Researcher: The target is methylated-DNA--[protein]-cysteine S-methyltransferase from Leeia: MWTLRFPFPDFSLGVRCSTDAVLEAAFLPVHSGEEGATVLANTVWQQLLQYRAQGQFCFTLPLQPEGTEHDRKVWQWLCQLPAGQPARYGEGAAVLGSSAQAVGNACGRNPIPLLIPCHRVVGQHGLGGFMQGRQEGPLSIKQWLLQHESRQASLFG

The starting minibinder is: SEEELALFARIQQRVRAMVERVKRENPGASREELVRKADAELEQIARDAGVPMEDVFASGDFMPPRQILAAQ

Predicted complex (target, then binder):
């Protein structure tokens, strides 16, 4: 059960909190939104409003993600990545003494996406042409987040 | 390219099918245990498709097992 469900244009974010910390989030289908009732839930809601209004907003929320020691190190590194300046998987591997695959796996296990910004890690080589085809259709969640966090967002976006 | 988009769609489809099989084979398992079991099979799916795992994660449309499970 989600403590709150926050609306974005083409998806929603479910967030689960304890009294003292954010424990989990998930990308969910588009929804009109449902606020939580606790003090922390209200704080999360207000910071999500600020992030939706401006992609450079920096979250200051208490996060308590569960994972292995390696997972937690990767997630801590992710939280240091600034909006609008995505890193490569190989950079995380070098910083942590790990591999690009292991960093990717930890990103996939991220229990609190968006707030732990795994979307800010991109591939070094990509798959050529991939982004070209996506520009003619709806943006993926990762593409939307990266675009939102860039300095050149649309006048009304 | 069109071929790359089709490749990633097939990878995602196989990941979703694998997640459903892992759920079926492990009734009563926690979400964390299901995530760990499904993650263990991701590398083989990527190898079968001829794609490095970091490129799978780098695709804009890939939904990892944790997100599939959390959205249910």
């Amino acid at each position: 059960m989600w403590t709150l469900r926050f609306p974005f244009p083409d998806f929603s974010l479910g967030v689960r909190c304890s009294t003292d910390a954010v424990l989990e989030a998930a990308f969910l289908p588009v929804h009109s939104g449902e606020e939580g009732a606790t003090v922390l839930a209200n704080t999360v809601w207000q910071q999500l409003l600020q992030y939706r209004a401006q992609g450079q907003f920096c979250f200051t929320l208490p996060l308590q993600p569960e994972g292995t020691e390696h997972d937690r190190k990767v997630w801590q590194w992710l939280c240091q990545l600034p909006a609008g300046q995505p890193a490569r998987y190989g950079e995380g591997a070098a910083v942590l003494g790990s591999s690009a695959q292991a960093v990717g796996n930890a990103c996939g296990r991220n229990p609190i996406p968006l707030l732990i910004p795994c979307h800010r890690v991109v591939g070094q080589h990509g798959l050529g042409g991939f982004m070209q085809g996506r520009q003619e259709g709806p943006l993926s969640i990762k593409q939307w987040l990266l675009q939102h966090e860039s300095r050149q967002a649309s006048l009304f976006g | 390219s069109e071929e790359e988009l089709a490749l990633f769609a097939r990878i995602q489809q196989r990941v979703r099918a694998m997640v459903e099989r892992v759920k079926r084979e492990n009734p009563g398992a926690s979400r964390e245990e299901l995530v760990r079991k499904a993650d263990a099979e991701l590398e083989q799916i990527a190898r079968d498709a001829g794609v490095p795992m970091e490129d799978v994660f780098a695709s804009g449309d890939f939904m990892p097992p944790r997100q599939i499970l959390a959205a249910q």

Modeller: All structures and binding outcomes here are computed predictions, not measurements.

Researcher: What is the expected outcome of R66L, in the binder's helix 4?

Modeller: Binding is likely much impaired, so the starting design remains the current lead. R66 hydrogen-bonds to the backbone of target R109 and rests against target P111. Leucine's side chain cannot donate that bond, which may matter, but the variant has no reliable pose to inspect.

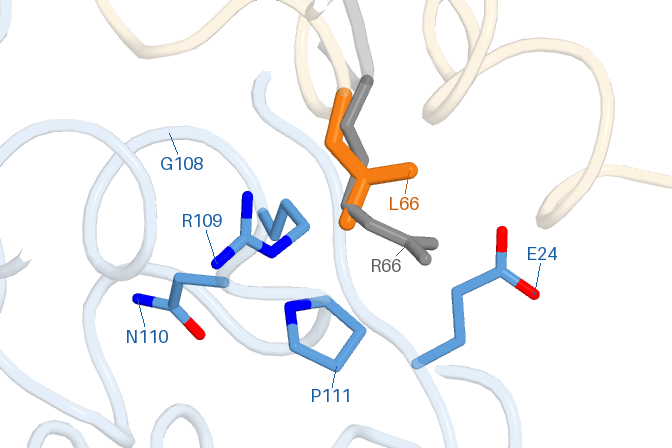
R66L near target E24, G108, R109, N110 and P111, with the old side chain gray, the new one orange and target residues blue. Only one of the repeated predictions is pictured each time, with dashes for its possible hydrogen bonds; the text goes by what most predictions agree on, which may be fewer bonds.

Researcher: Should M53S with D55Y, both in helix 3, be avoided?

Modeller: Yes, predicted binding drops sharply. M53 lies against target Q101, while D55 has no lasting contact. The variant cannot be placed with confidence, so I can't separate shrinking one side chain from enlarging the other.

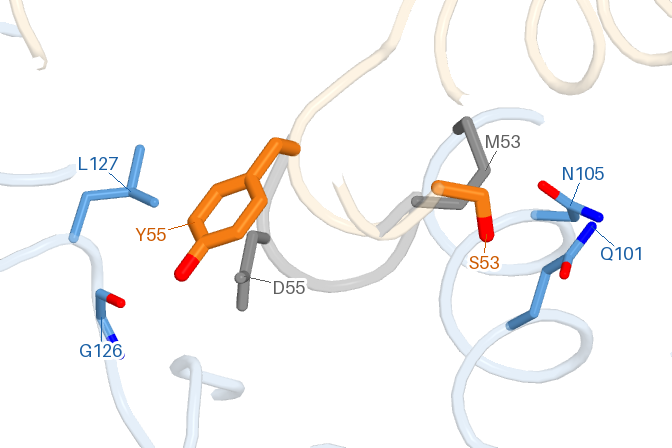
M53S and D55Y laid onto the earlier pose, near target Q101, N105, G126 and L127.

Researcher: Should F57H, also in helix 3, go into affinity maturation?

Modeller: Yes, it boosts predicted binding and becomes the current lead. Phenylalanine sits against target G104, N105 and G108. Histidine keeps the backbone hydrogen bond to target Y89, packs against Y89 and G104, and adds hydrogen bonds to N105 and the backbones of G104 and N105. A polar ring seems to suit this patch. The pose shifts, and binder R66 trades its bond to target R109 for a salt bridge with target E24.

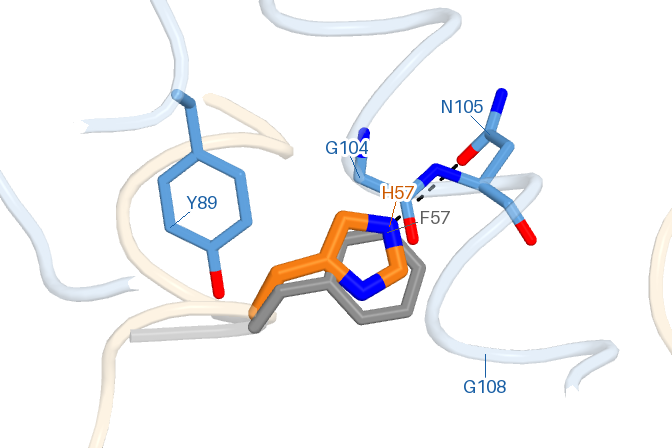
F57H beside target Y89, G104, N105 and G108.

Researcher: I'm thinking about D39E in helix 2 with E54D in helix 3. Worth it?

Modeller: Not for binding; little difference is expected, and the current lead stays. The longer E39 keeps the packing and salt bridge with target R109. E54 only grazes the target, whereas D54 hydrogen-bonds to the backbone of target Q101. Binder H57 loses its bond to target G104, perhaps offsetting that gain.

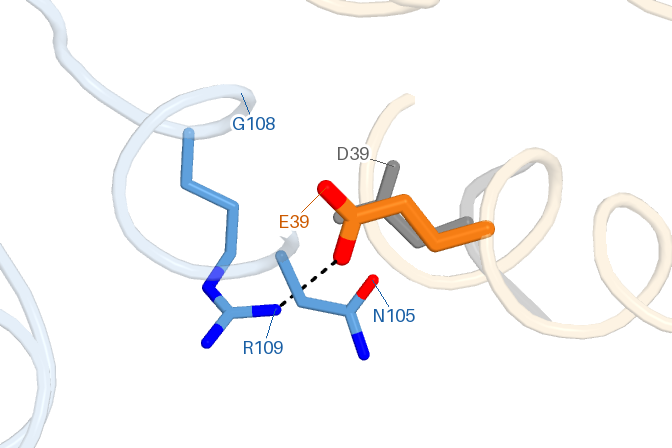
D39E beside target N105, G108 and R109.

Researcher: Is P64K, in the loop before helix 4, a gain or a loss?

Modeller: A large predicted loss, so it is dropped. Proline rests on target G108. A flexible, charged lysine may fit poorly there, next to target R109, though without a trustworthy pose that is conjecture.

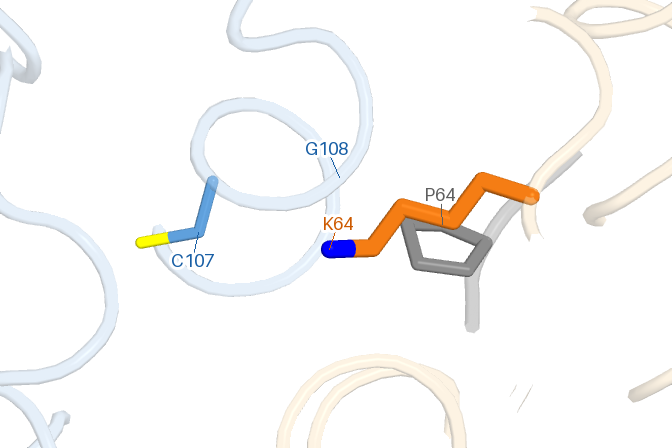
P64K near target C107 and G108.

Researcher: Does R31Y with E43Y, both in helix 2, weaken binding?

Modeller: Yes, greatly in the prediction, so neither is kept. R31's salt bridge with target E24 becomes a hydrogen bond and packing. Position 43 gives up a hydrogen bond to target Q101 to lie against target N105 and bond to R109. The binder shifts, and its H57 loses hydrogen bonds to target Y89 and G104, which may outweigh the new contacts.

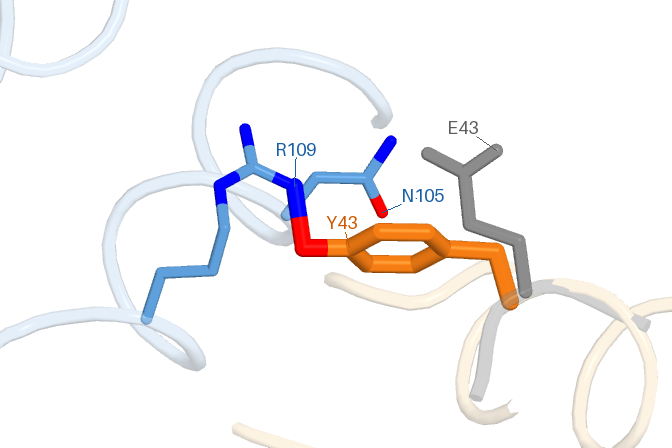
E43Y near target N105 and R109, with the old binder laid onto the new pose.

Researcher: What should I expect from the loop change G60T together with R66S?

Modeller: Likely weaker binding than the current lead, which stands. T60 keeps the backbone bond to target S140 and adds packing against target F130, K142 and Q143, while binder D61 gains a salt bridge with target R134. S66 bonds to the backbone of target G108 but gives up the E24 salt bridge and P111 contact. Those losses may dominate, though neither change is isolated.

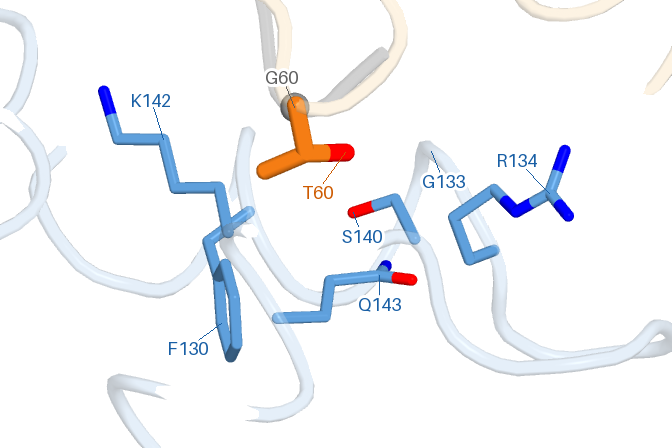
G60T among target F130, G133, R134, S140, K142 and Q143.

Researcher: Should R31Y on its own be avoided?

Modeller: Yes, modelled binding drops. Tyrosine hydrogen-bonds to target E24, but the salt bridges from binder R31 and R66 both disappear, suggesting that E24 prefers a positive partner. The loss is milder than with E43Y included, so that change probably adds harm of its own.

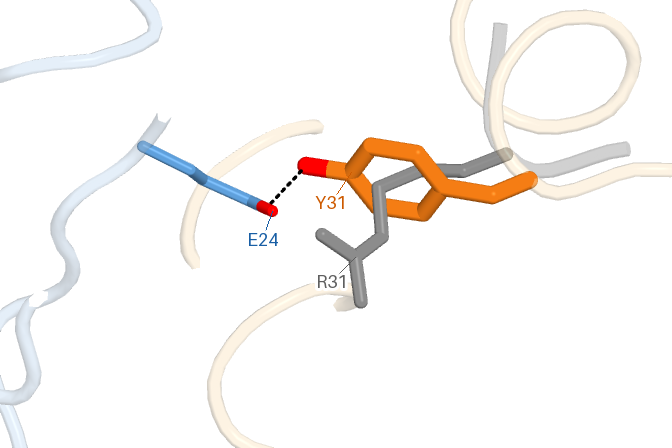
R31Y beside target E24.

Researcher: Should E54D with P64F go forward?

Modeller: Yes, the pair is predicted to boost binding and becomes the current lead. D54 only brushes target A100 and Q101, much as E54 does. F64 takes over proline's contact with target G108, where the lack of a side chain may let a flat ring lie close. In the shifted pose, binder V35 meets target R109, H57 meets target Q101, and R66 swaps target E24 for the R109 backbone. Neither change can take sole credit.

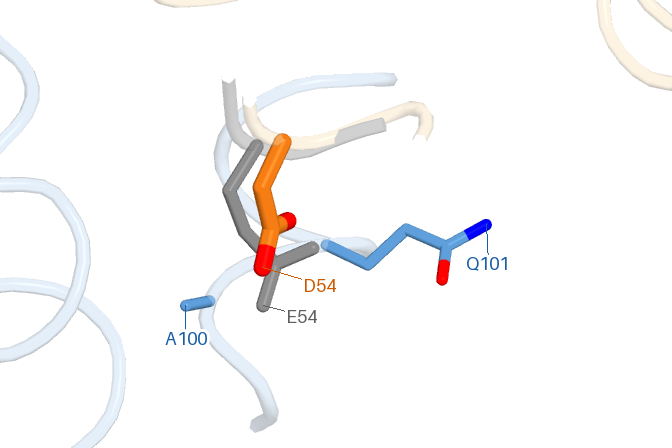
E54D near target A100 and Q101.

Researcher: How about V35Y in helix 2 with G60R? Worth it?

Modeller: Probably not; binding is predicted to fall steeply. Position 35 exchanges packing against target R109 for a hydrogen bond to target E24. R60 touches target Q143 but lacks glycine's backbone bond to target S140. The loop may accommodate arginine poorly, though either change could be responsible.

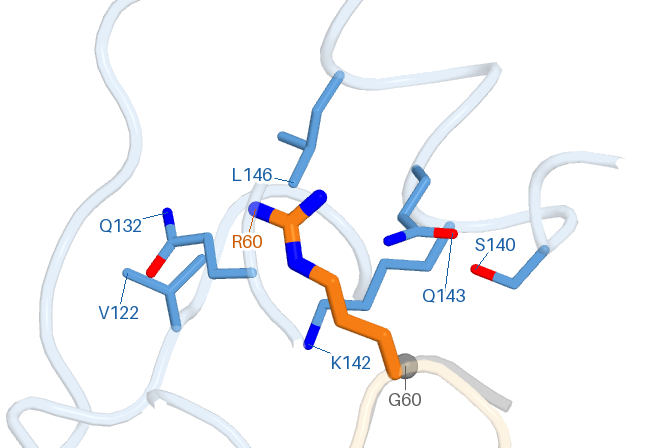
G60R among target V122, Q132, S140, K142, Q143 and L146.

Researcher: Is E43T with G60A a gain or a loss, in your view?

Modeller: A large loss in the prediction, so both are left out. In the current lead E43 hydrogen-bonds to target N105; the shorter threonine merely skims target Q101. A60 loses the backbone bond to target S140, and binder H57 loses its bond to the N105 backbone. Thinning the hydrogen bonds at both sites plausibly explains the drop.

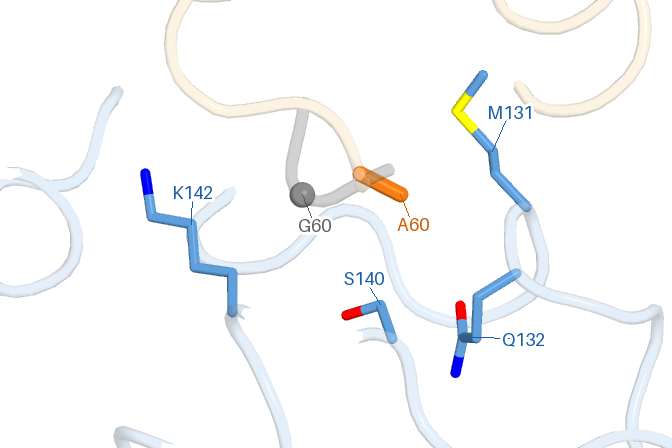
G60A near target M131, Q132, S140 and K142.

Researcher: Does E4S, in helix 1, weaken binding?

Modeller: Yes, it is predicted to, so E4 stays. Neither side chain holds a steady contact with the target. Binder H57 loses its contact with target Q101, but the contacts don't really explain this result.

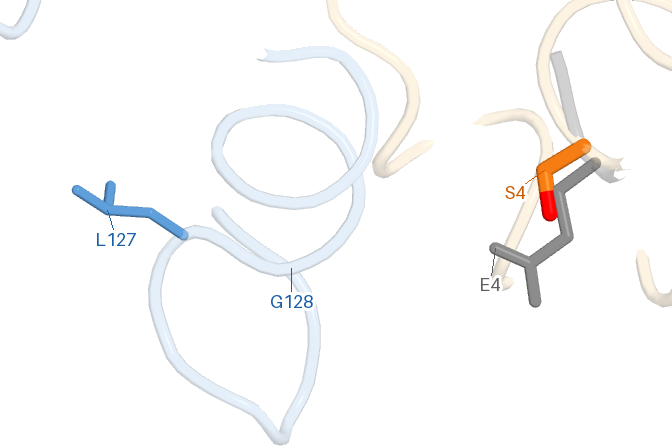
E4S with target L127 and G128.

Researcher: How is D39E with E43D expected to compare with the current lead?

Modeller: Binding is likely improved, and this becomes the current lead. E39 keeps its packing and salt bridge with target R109. D43 retains the hydrogen bond to target N105 and adds its own salt bridge to R109, so paired carboxylates may hold that arginine better. As the pose shifts, binder M53 moves from target Q101 to N105, and D54 settles against target Y89. D39E also appears in the earlier neutral pair, but no round isolates either change.

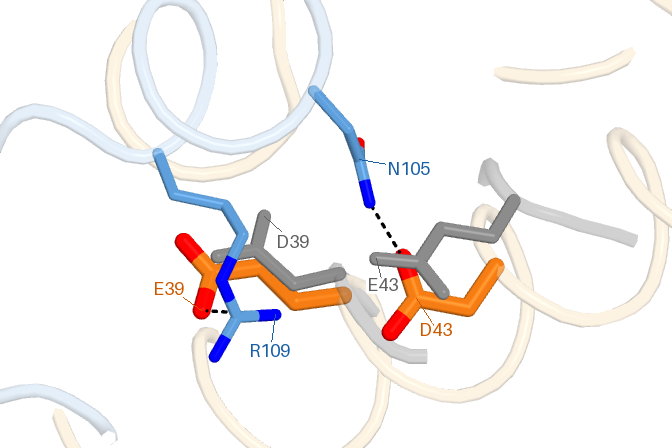
D39E and E43D near target N105 and R109, with the old binder laid onto the new pose.

Researcher: Should I avoid A6E in helix 1 combined with M53Q?

Modeller: Yes, computed binding drops a long way. Position 6 makes no stable contact before or after. M53 lies against target N105, whereas the more polar glutamine hardly reaches target Q101, and binder D43 loses its bond to N105. Loosening around N105 is a plausible cause, though A6E may contribute.

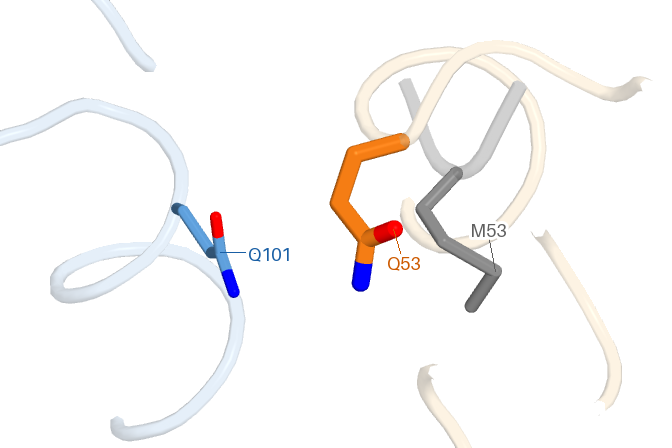
M53Q near target Q101, with the old binder laid onto the new pose.

Researcher: Do D43K and R66V together belong in affinity maturation?

Modeller: No, they severely undermine predicted binding, and the binder adopts a different pose. K43 rests against target Q101, losing aspartate's links to target N105 and R109. V66 has no steady contact, where arginine engages target E24 and P111. Reversing one charge and removing another probably spoils the match at both sites.

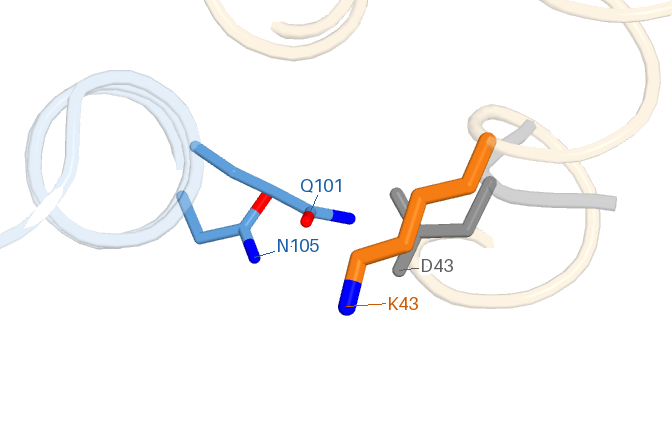
D43K near target Q101 and N105, with the old binder laid onto the new pose.

Researcher: I'm considering M53A with F64Y. Worth it?

Modeller: Probably not; a large fall in binding is predicted, and the current lead stays. A53 touches target Q101 instead of N105, while Y64 still sits on target G108. Binder D43 loses its salt bridge with target R109. Removing methionine's bulk may shift the binder unfavorably, but the added hydroxyl could also matter.

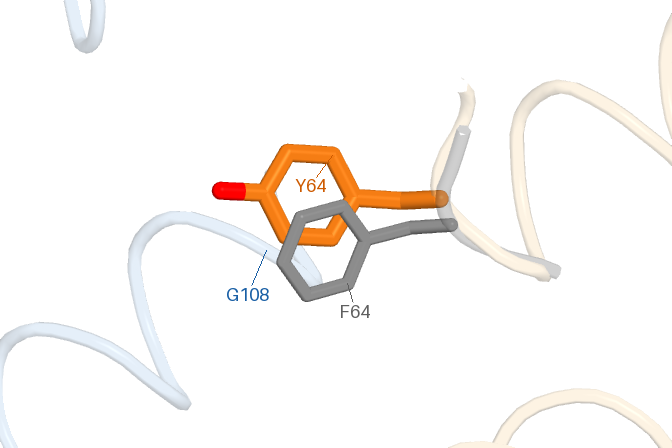
F64Y beside target G108.

Researcher: Which design is best overall?

Modeller: The one carrying D39E, E43D, E54D, F57H and P64F. It is predicted to bind far better than the start, with a confidently modelled interface.

Its sequence is: SEEELALFARIQQRVRAMVERVKRENPGASREELVRKAEAELDQIARDAGVPMDDVHASGDFMFPRQILAAQ

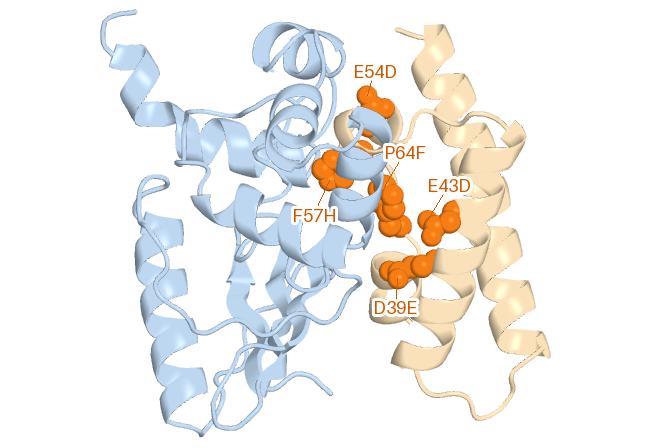
The final complex, with the target pale blue, the binder pale orange and side chains that differ from the start as orange spheres.

Researcher: What does this target want from a binder?

Modeller: The predictions favor matched charges: acids at binder positions 39 and 43 for target R109, and arginines at 31 and 66 for target E24. Binder D61 also pairs with target R134, though no round varies it.

They favor histidine over phenylalanine at 57, the only gain traced to a single change; in the final model it hydrogen-bonds to target Y89 and nestles against Y89, C107 and C118. Around it, they favor methionine at 53 against target N105, aspartate at 54 by target Y89, A100 and Q101, phenylalanine at 64 on target G108, and glycine at 60. These preferences, like those at 39 and 43, rest on paired changes and are less certain.

They disfavor replacing binder R31 or R66, lysine at 64 and, for unclear reasons, serine at 4. Every pair that replaces M53 or G60, or removes the acid at 43, also lowers predicted binding, even when it adds new contacts.